The binder covers a surface of Dictyostelium discoideum Rho GTPase-activating protein gacQ where loops bearing charged and polar side chains meet helices with exposed hydrophobic patches. It is a nanobody, and all three of its binding loops, CDR1, CDR2 and CDR3, reach this surface. None of these binders was made or assayed, and both the structures and the binding effects are predictions.

Target sequence: GSLPFLFEEELPTILVQTIDYLQLFGLQTPGIFRENGSLASIQSYRSLYDNDKPVNFPPHEAHVVASLLKAYLRELKVPLCTFEHYDMFIACESIADEKVKVELLKKVIAHLPPFNRKVMKYIFSFLQKVVENSNVNKMTPDALSIVFLPTILRPQANTDLEILQFTVEDSKSTKTLMSSILLNYDEIF

Starting binder: EVQLVESGGGLVQPGGSLRLSCAASGFNFESSYAIHWVRRAPGKGEELVARIFPYSGSTYYADSVKGRFTISADISKNTAYLQMNSLRVEDTAVYYCARGYDAVYGDSTYSLFDHWGQGTLVTVSS

In silico complex, binder last:
């Protein structure tokens, strides 16, 4: 579902449950967030969440749970970074001076709706743990930038084909936004 | 600069074998990218043939080639391979090596590619 407008809403259950699971069972999984789990399993869990049914993930489902988290974020009606701030985030990418880039990122993130910023802080705190385990899981900031950034940052599009085309266009250039946020987490949040 | 260079194509009779190579430069195979083989037959669209994640060895094969083709990777040589056995006339195509990843969107999985080789022609003819 969509992220709500409300100021002090609780973190979505699916977000908390998937991240809790991945902190226990996903940090050592090679290719986590890059390799997809079974599409049938992802859709089965999605149906349970859509119908407010209890969800219990077995211990060996890290790829499914990671795929579910990405699908949840990707399919929000308004992406986590919002359409309004898309151009500002892209402008940060083109800044060569890292200190200037981080200062601008801090400002853009501070201007997000408060709930969106809260969710971003939560997700990026977890992604730091993924990167800390990159020697085993093989997921560097650059790898996450390719597979994770498109789930939270996209321009407005009218069709699924346009969304996929923007993802390909963004992936053709070196994207440093994720690594800049991850490496400067305490300053930005 | 990321480059993918295919080799090993040629003319072969039905039932024969070929091994295609994809030499990569500008990135490390252990970096979580998937390597794909995609083919385009005359008058047809693109078909994903096989995909490998070199760091884990996880593979995918199209039903049309399952059991006949084997994708592999040599991390030390930064090279992926497609062993094609029991070739058929309908395997005739230009074969491209592509780097990318798979994404789930809606009820489907899509392969997304950020770099392509120039392709190598495989002709299966008696």

Residues are numbered sequentially along each chain, not by an antibody scheme. Each mutant is built from and compared with the current lead, initially the starting binder.

What does histidine in place of Phe53 do in CDR2?

Result: The mutant underperforms in silico, so Phe53 stays. The phenyl ring rests against the target's Arg34 and Glu35, whereas the histidine mutant cannot be placed reliably. A smaller, more polar ring may cover these side chains less well.

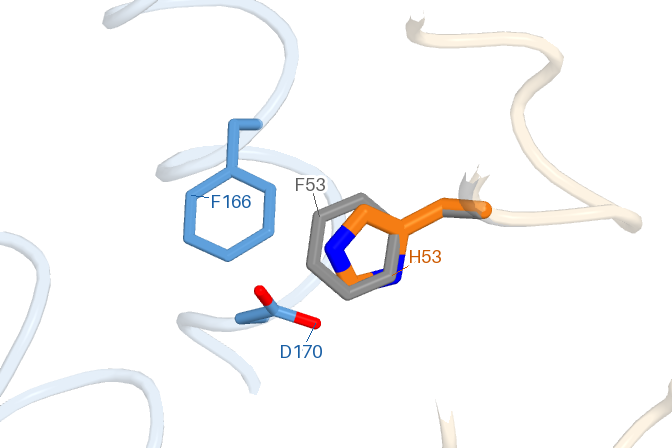
Histidine (orange) in place of Phe53 (gray), with the old binder laid onto the new pose and target Phe166 and Asp170 in blue. Throughout, dashed lines are the polar contacts of just the one model drawn; the description keeps to bonds found in a majority of the models.

How does glutamate in place of Ala103 fare in CDR3?

Result: It is expected to enhance affinity, and this mutant becomes the current lead. Alanine only grazes target Asn36 and Arg74. Glutamate lies against Arg74 and forms salt bridges with both it and Lys70, suggesting that a longer, negative side chain suits this positive patch of helix.

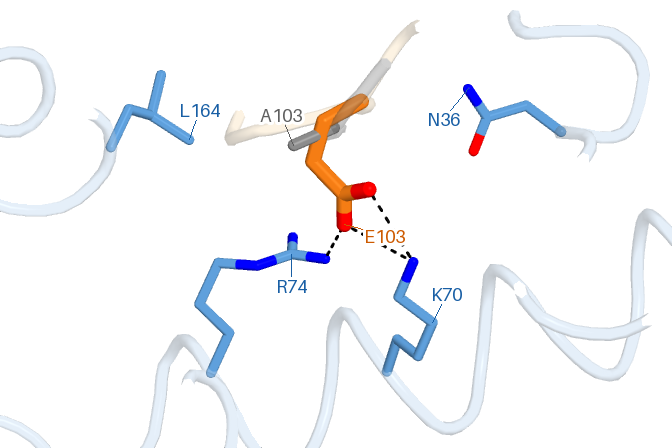
Glutamate in place of Ala103, with target Asn36, Lys70, Arg74 and Leu164.

What about glutamate in place of Val104, next along the loop?

Result: Reduced affinity is predicted, and valine is kept. Valine nestles against target Asn36 and Leu39 while its backbone hydrogen-bonds to Arg74. With glutamate, no dependable binding arrangement emerges, perhaps because a charge is costly to bury beside a leucine.

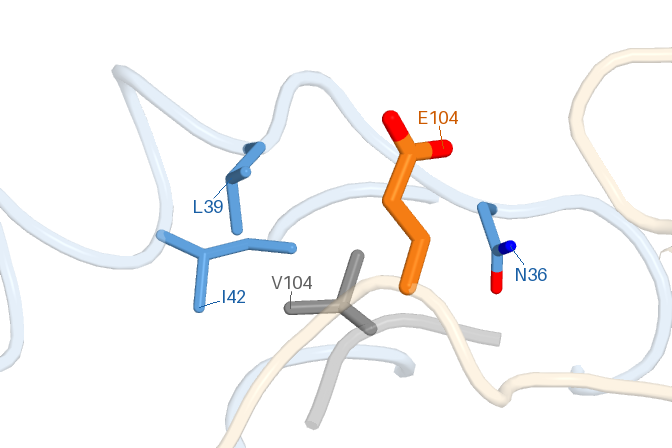
Glutamate in place of Val104, with target Asn36, Leu39 and Ile42.

And phenylalanine in place of Val104?

Result: Predicted affinity is about the same, so the current lead stands. The ring gives up target Asn36 but touches Leu39, Ile42 and Ala71, and the backbone bond to Arg74 survives. Elsewhere, binder Glu30 gains a salt bridge to target Lys138 as binder Tyr55 loses touch with that lysine, and binder Tyr101 hydrogen-bonds to the target's Ile146 backbone. The site appears to accept a large nonpolar group without net benefit.

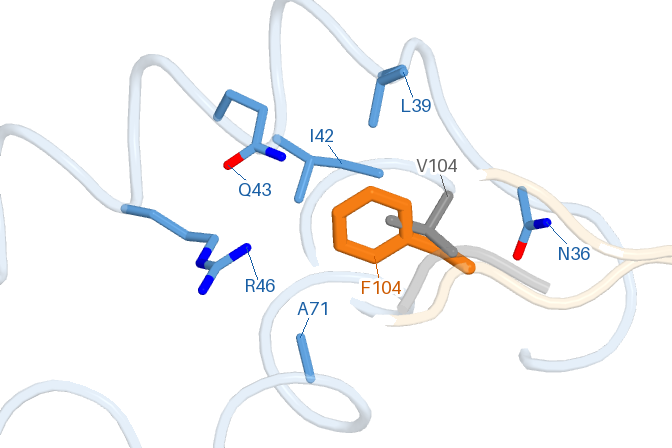
Phenylalanine in place of Val104, with target residues including Asn36, Leu39, Ile42 and Ala71.

What happens in CDR1 with phenylalanine in place of Ser32?

Result: This mutation is expected to reduce affinity and is dropped. Serine sits against target Arg34 and Lys138. Phenylalanine leaves Lys138 for Ala143 and Ile146 and makes a backbone hydrogen bond to Arg34. Although CDR3 gains contacts, binder Tyr33 loses target Arg34, and binder Tyr55 loses target Pro30 and Lys138. The added bulk may unsettle these neighbours.

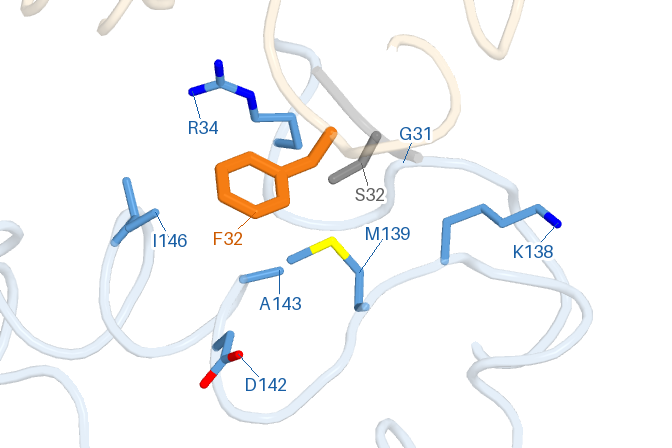
Phenylalanine in place of Ser32, with target residues including Arg34, Lys138, Ala143 and Ile146.

How does isoleucine in place of Val104 compare?

Result: It outperforms the current lead in silico and is carried forward with Glu103. Like valine, it touches target Asn36 and Leu39, although the backbone bond to Arg74 is absent from this model. The extra carbon may fill the space more snugly, but no new contact explains the gain.

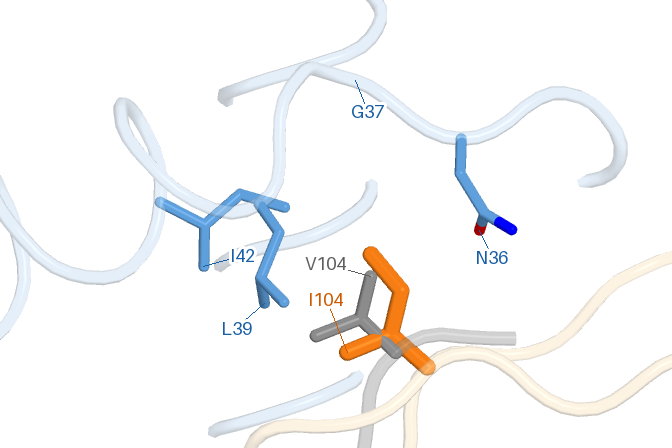
Isoleucine in place of Val104, with target Asn36, Gly37, Leu39 and Ile42.

What is the effect of asparagine in place of Ser58 in CDR2?

Result: Expected affinity hardly changes, and serine remains. Serine only brushes target Glu35 here, while asparagine lies against it and forms a hydrogen bond. That gain may be offset by lost packing between binder Tyr33 and target Ile146, and between binder Glu103 and target Arg74.

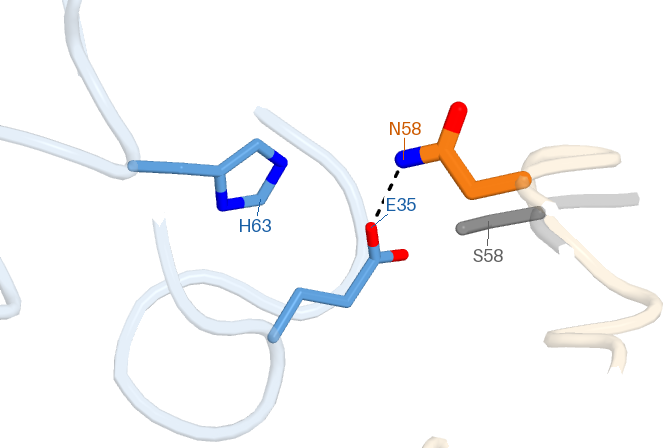
Asparagine in place of Ser58, with target Glu35 and His63.

What does histidine in place of Phe53 do now that the binder carries Glu103 and Ile104?

Result: The mutant roughly ties with the current lead in silico and is not adopted. Phenylalanine's contacts with target Arg34 and Glu35 disappear, histidine finds no consistent partner, and the binder sits differently. The contacts do not explain the tie, which is weak evidence that histidine can do the same job.

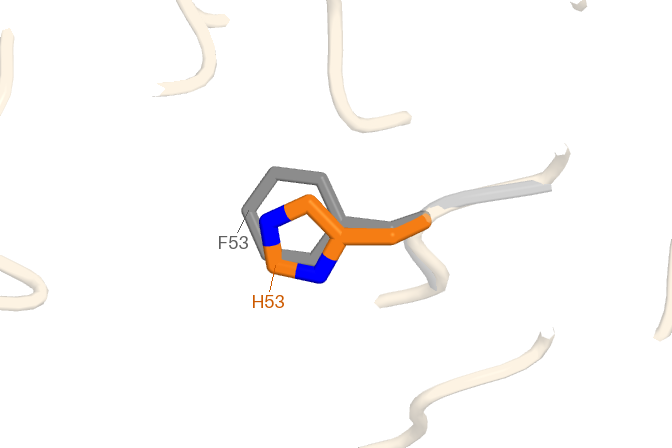
Histidine in place of Phe53, with the old binder laid onto the new pose and no target residue near enough to draw.

What about lysine in place of Phe53?

Result: A large reduction in affinity is predicted, so phenylalanine stays. Lysine forms a salt bridge with target Glu35 but abandons Arg34. Binder Asp114 gains a backbone hydrogen bond to target Lys172, yet binder Ser32 and Tyr55 both lose target Lys138, and Tyr55 also loses Pro30. A flexible, positive chain is probably a poor substitute for a flat ring beside an arginine.

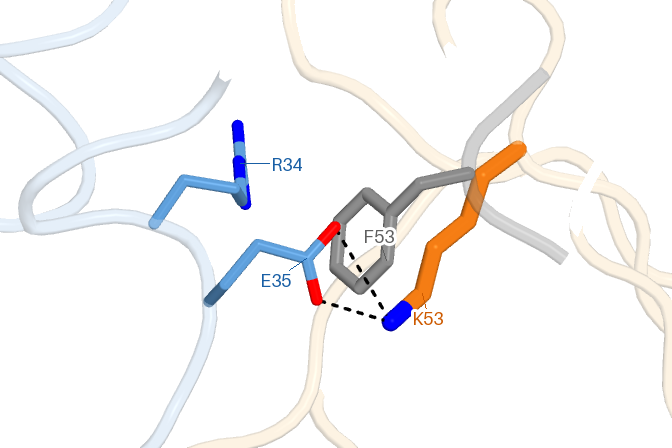
Lysine in place of Phe53, with target Arg34 and Glu35.

How does CDR1 respond to glutamine in place of Tyr33?

Result: The mutant underperforms by a wide margin in silico and is set aside. Tyrosine spans target Arg34 and Ile146, whereas the glutamine mutant yields no trustworthy placement. The ring may supply a broad packing surface that a slender amide cannot.

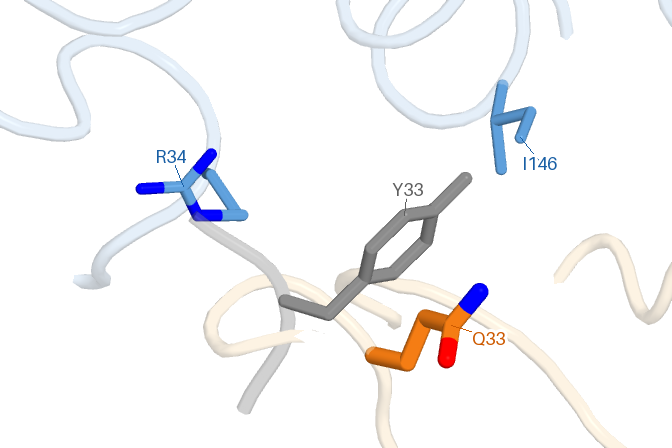
Glutamine in place of Tyr33, with target Arg34 and Ile146.

What follows from tyrosine in place of Phe53?

Result: The mutation is expected to enhance affinity and joins Glu103 and Ile104 in the current lead. Both rings lie against target Arg34 and Glu35, so the contacts alone do not account for the difference. Tyrosine preserves the aromatic face, and its hydroxyl may suit the polar surroundings.

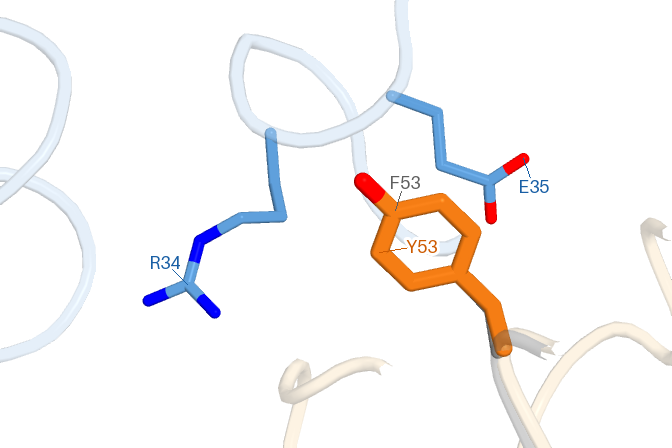
Tyrosine in place of Phe53, with target Arg34 and Glu35.

How does valine in place of Ser32 fare?

Result: In silico it underperforms, and serine is retained. Valine keeps serine's contacts with target Arg34 and Lys138 and adds Met139. Binder Tyr33 gains contact with Arg34, while Tyr53 trades its packing there for a hydrogen bond to the arginine's backbone. Binder Gly106 also loses its bond to target Gln43. Even modest bulk here may shift the other loops.

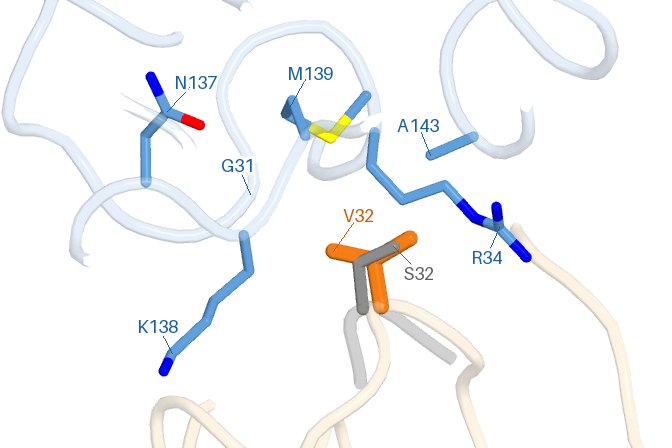
Valine in place of Ser32, with target residues including Arg34, Lys138 and Met139.

What does leucine in place of Ile104 do?

Result: Affinity is expected to stay about level, so isoleucine remains. Both residues touch target Asn36 and make a backbone bond to Arg74 in these models, but leucine loses Leu39. Binder Gly106 lets go of target Gln43, while binder Ser32 bonds to the target's Lys138 backbone and binder Tyr105 reaches target Thr167. These changes plausibly cancel out.

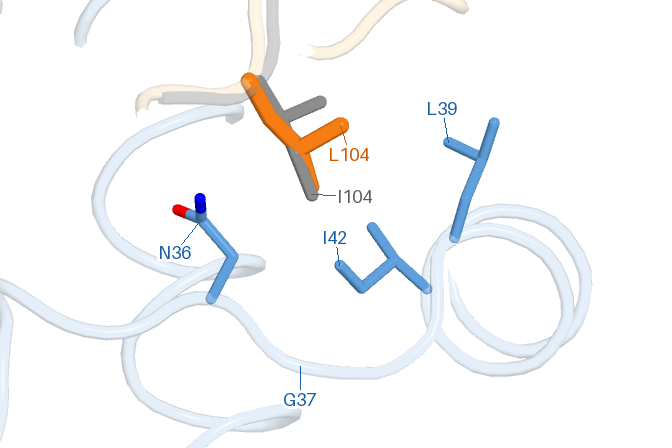
Leucine in place of Ile104, with target Asn36, Gly37, Leu39 and Ile42.

What happens with tryptophan in place of Ser32?

Result: It is expected to reduce affinity sharply and is not kept. The large ring adds contacts with target Met139, Ala143 and Val147 and hydrogen-bonds to the Lys138 backbone, but serine's backbone bond to Arg34 is lost. Binder Tyr33 and Tyr53 change contacts as they do with valine, and Tyr55 loses both target Gly31 and its hydrogen bond to Glu35. The new contacts seem to come at the expense of CDR2.

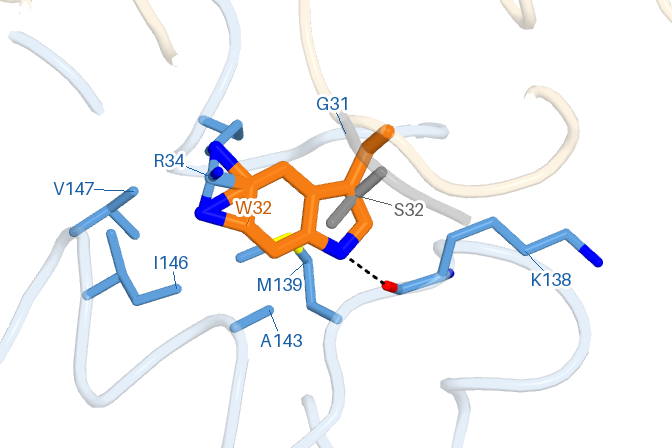
Tryptophan in place of Ser32, with target residues including Arg34, Lys138, Met139, Ala143 and Val147.

Which design comes out on top? It carries tyrosine in place of Phe53, glutamate in place of Ala103 and isoleucine in place of Val104. It far outperforms the starting binder in silico, and its interface is predicted with moderate confidence.

Final binder: EVQLVESGGGLVQPGGSLRLSCAASGFNFESSYAIHWVRRAPGKGEELVARIYPYSGSTYYADSVKGRFTISADISKNTAYLQMNSLRVEDTAVYYCARGYDEIYGDSTYSLFDHWGQGTLVTVSS

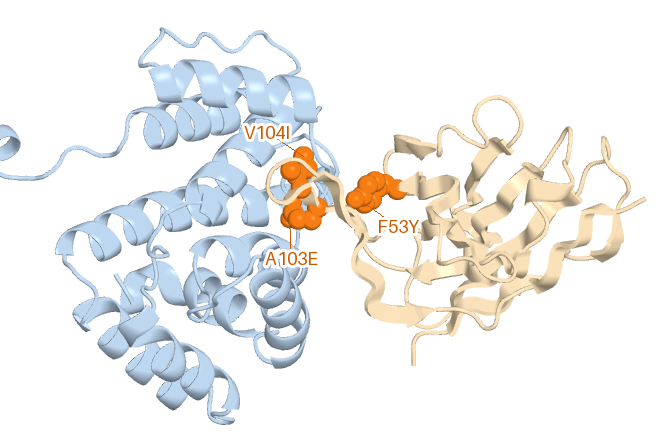
The final complex, with the target pale blue, the binder pale orange and the side chains that differ from the start as orange spheres.

What does this target want from a binder? In CDR3, the predictions favor an acidic side chain at position 103, facing target Lys70 and Arg74, and a nonpolar one such as isoleucine or leucine at 104, beside target Asn36. Binder Tyr101, Tyr105 and Tyr110, none of them varied here, cover hydrophobic target residues Ile146, Val147 and Leu164. Around target Arg34 and Glu35, the predictions favor an aromatic ring at binder position 53, preferably tyrosine, with binder Tyr55, Ser56 and Ser58 hydrogen-bonding to the glutamate in the final model. In CDR1 they favor a small serine at 32 and tyrosine over glutamine at 33, although Tyr33 is not among the final model's contacts.

The predictions argue against glutamate at binder position 104, lysine at 53 and larger hydrophobic side chains at 32. A new contact is best judged together with what the rest of the binder gives up to make it.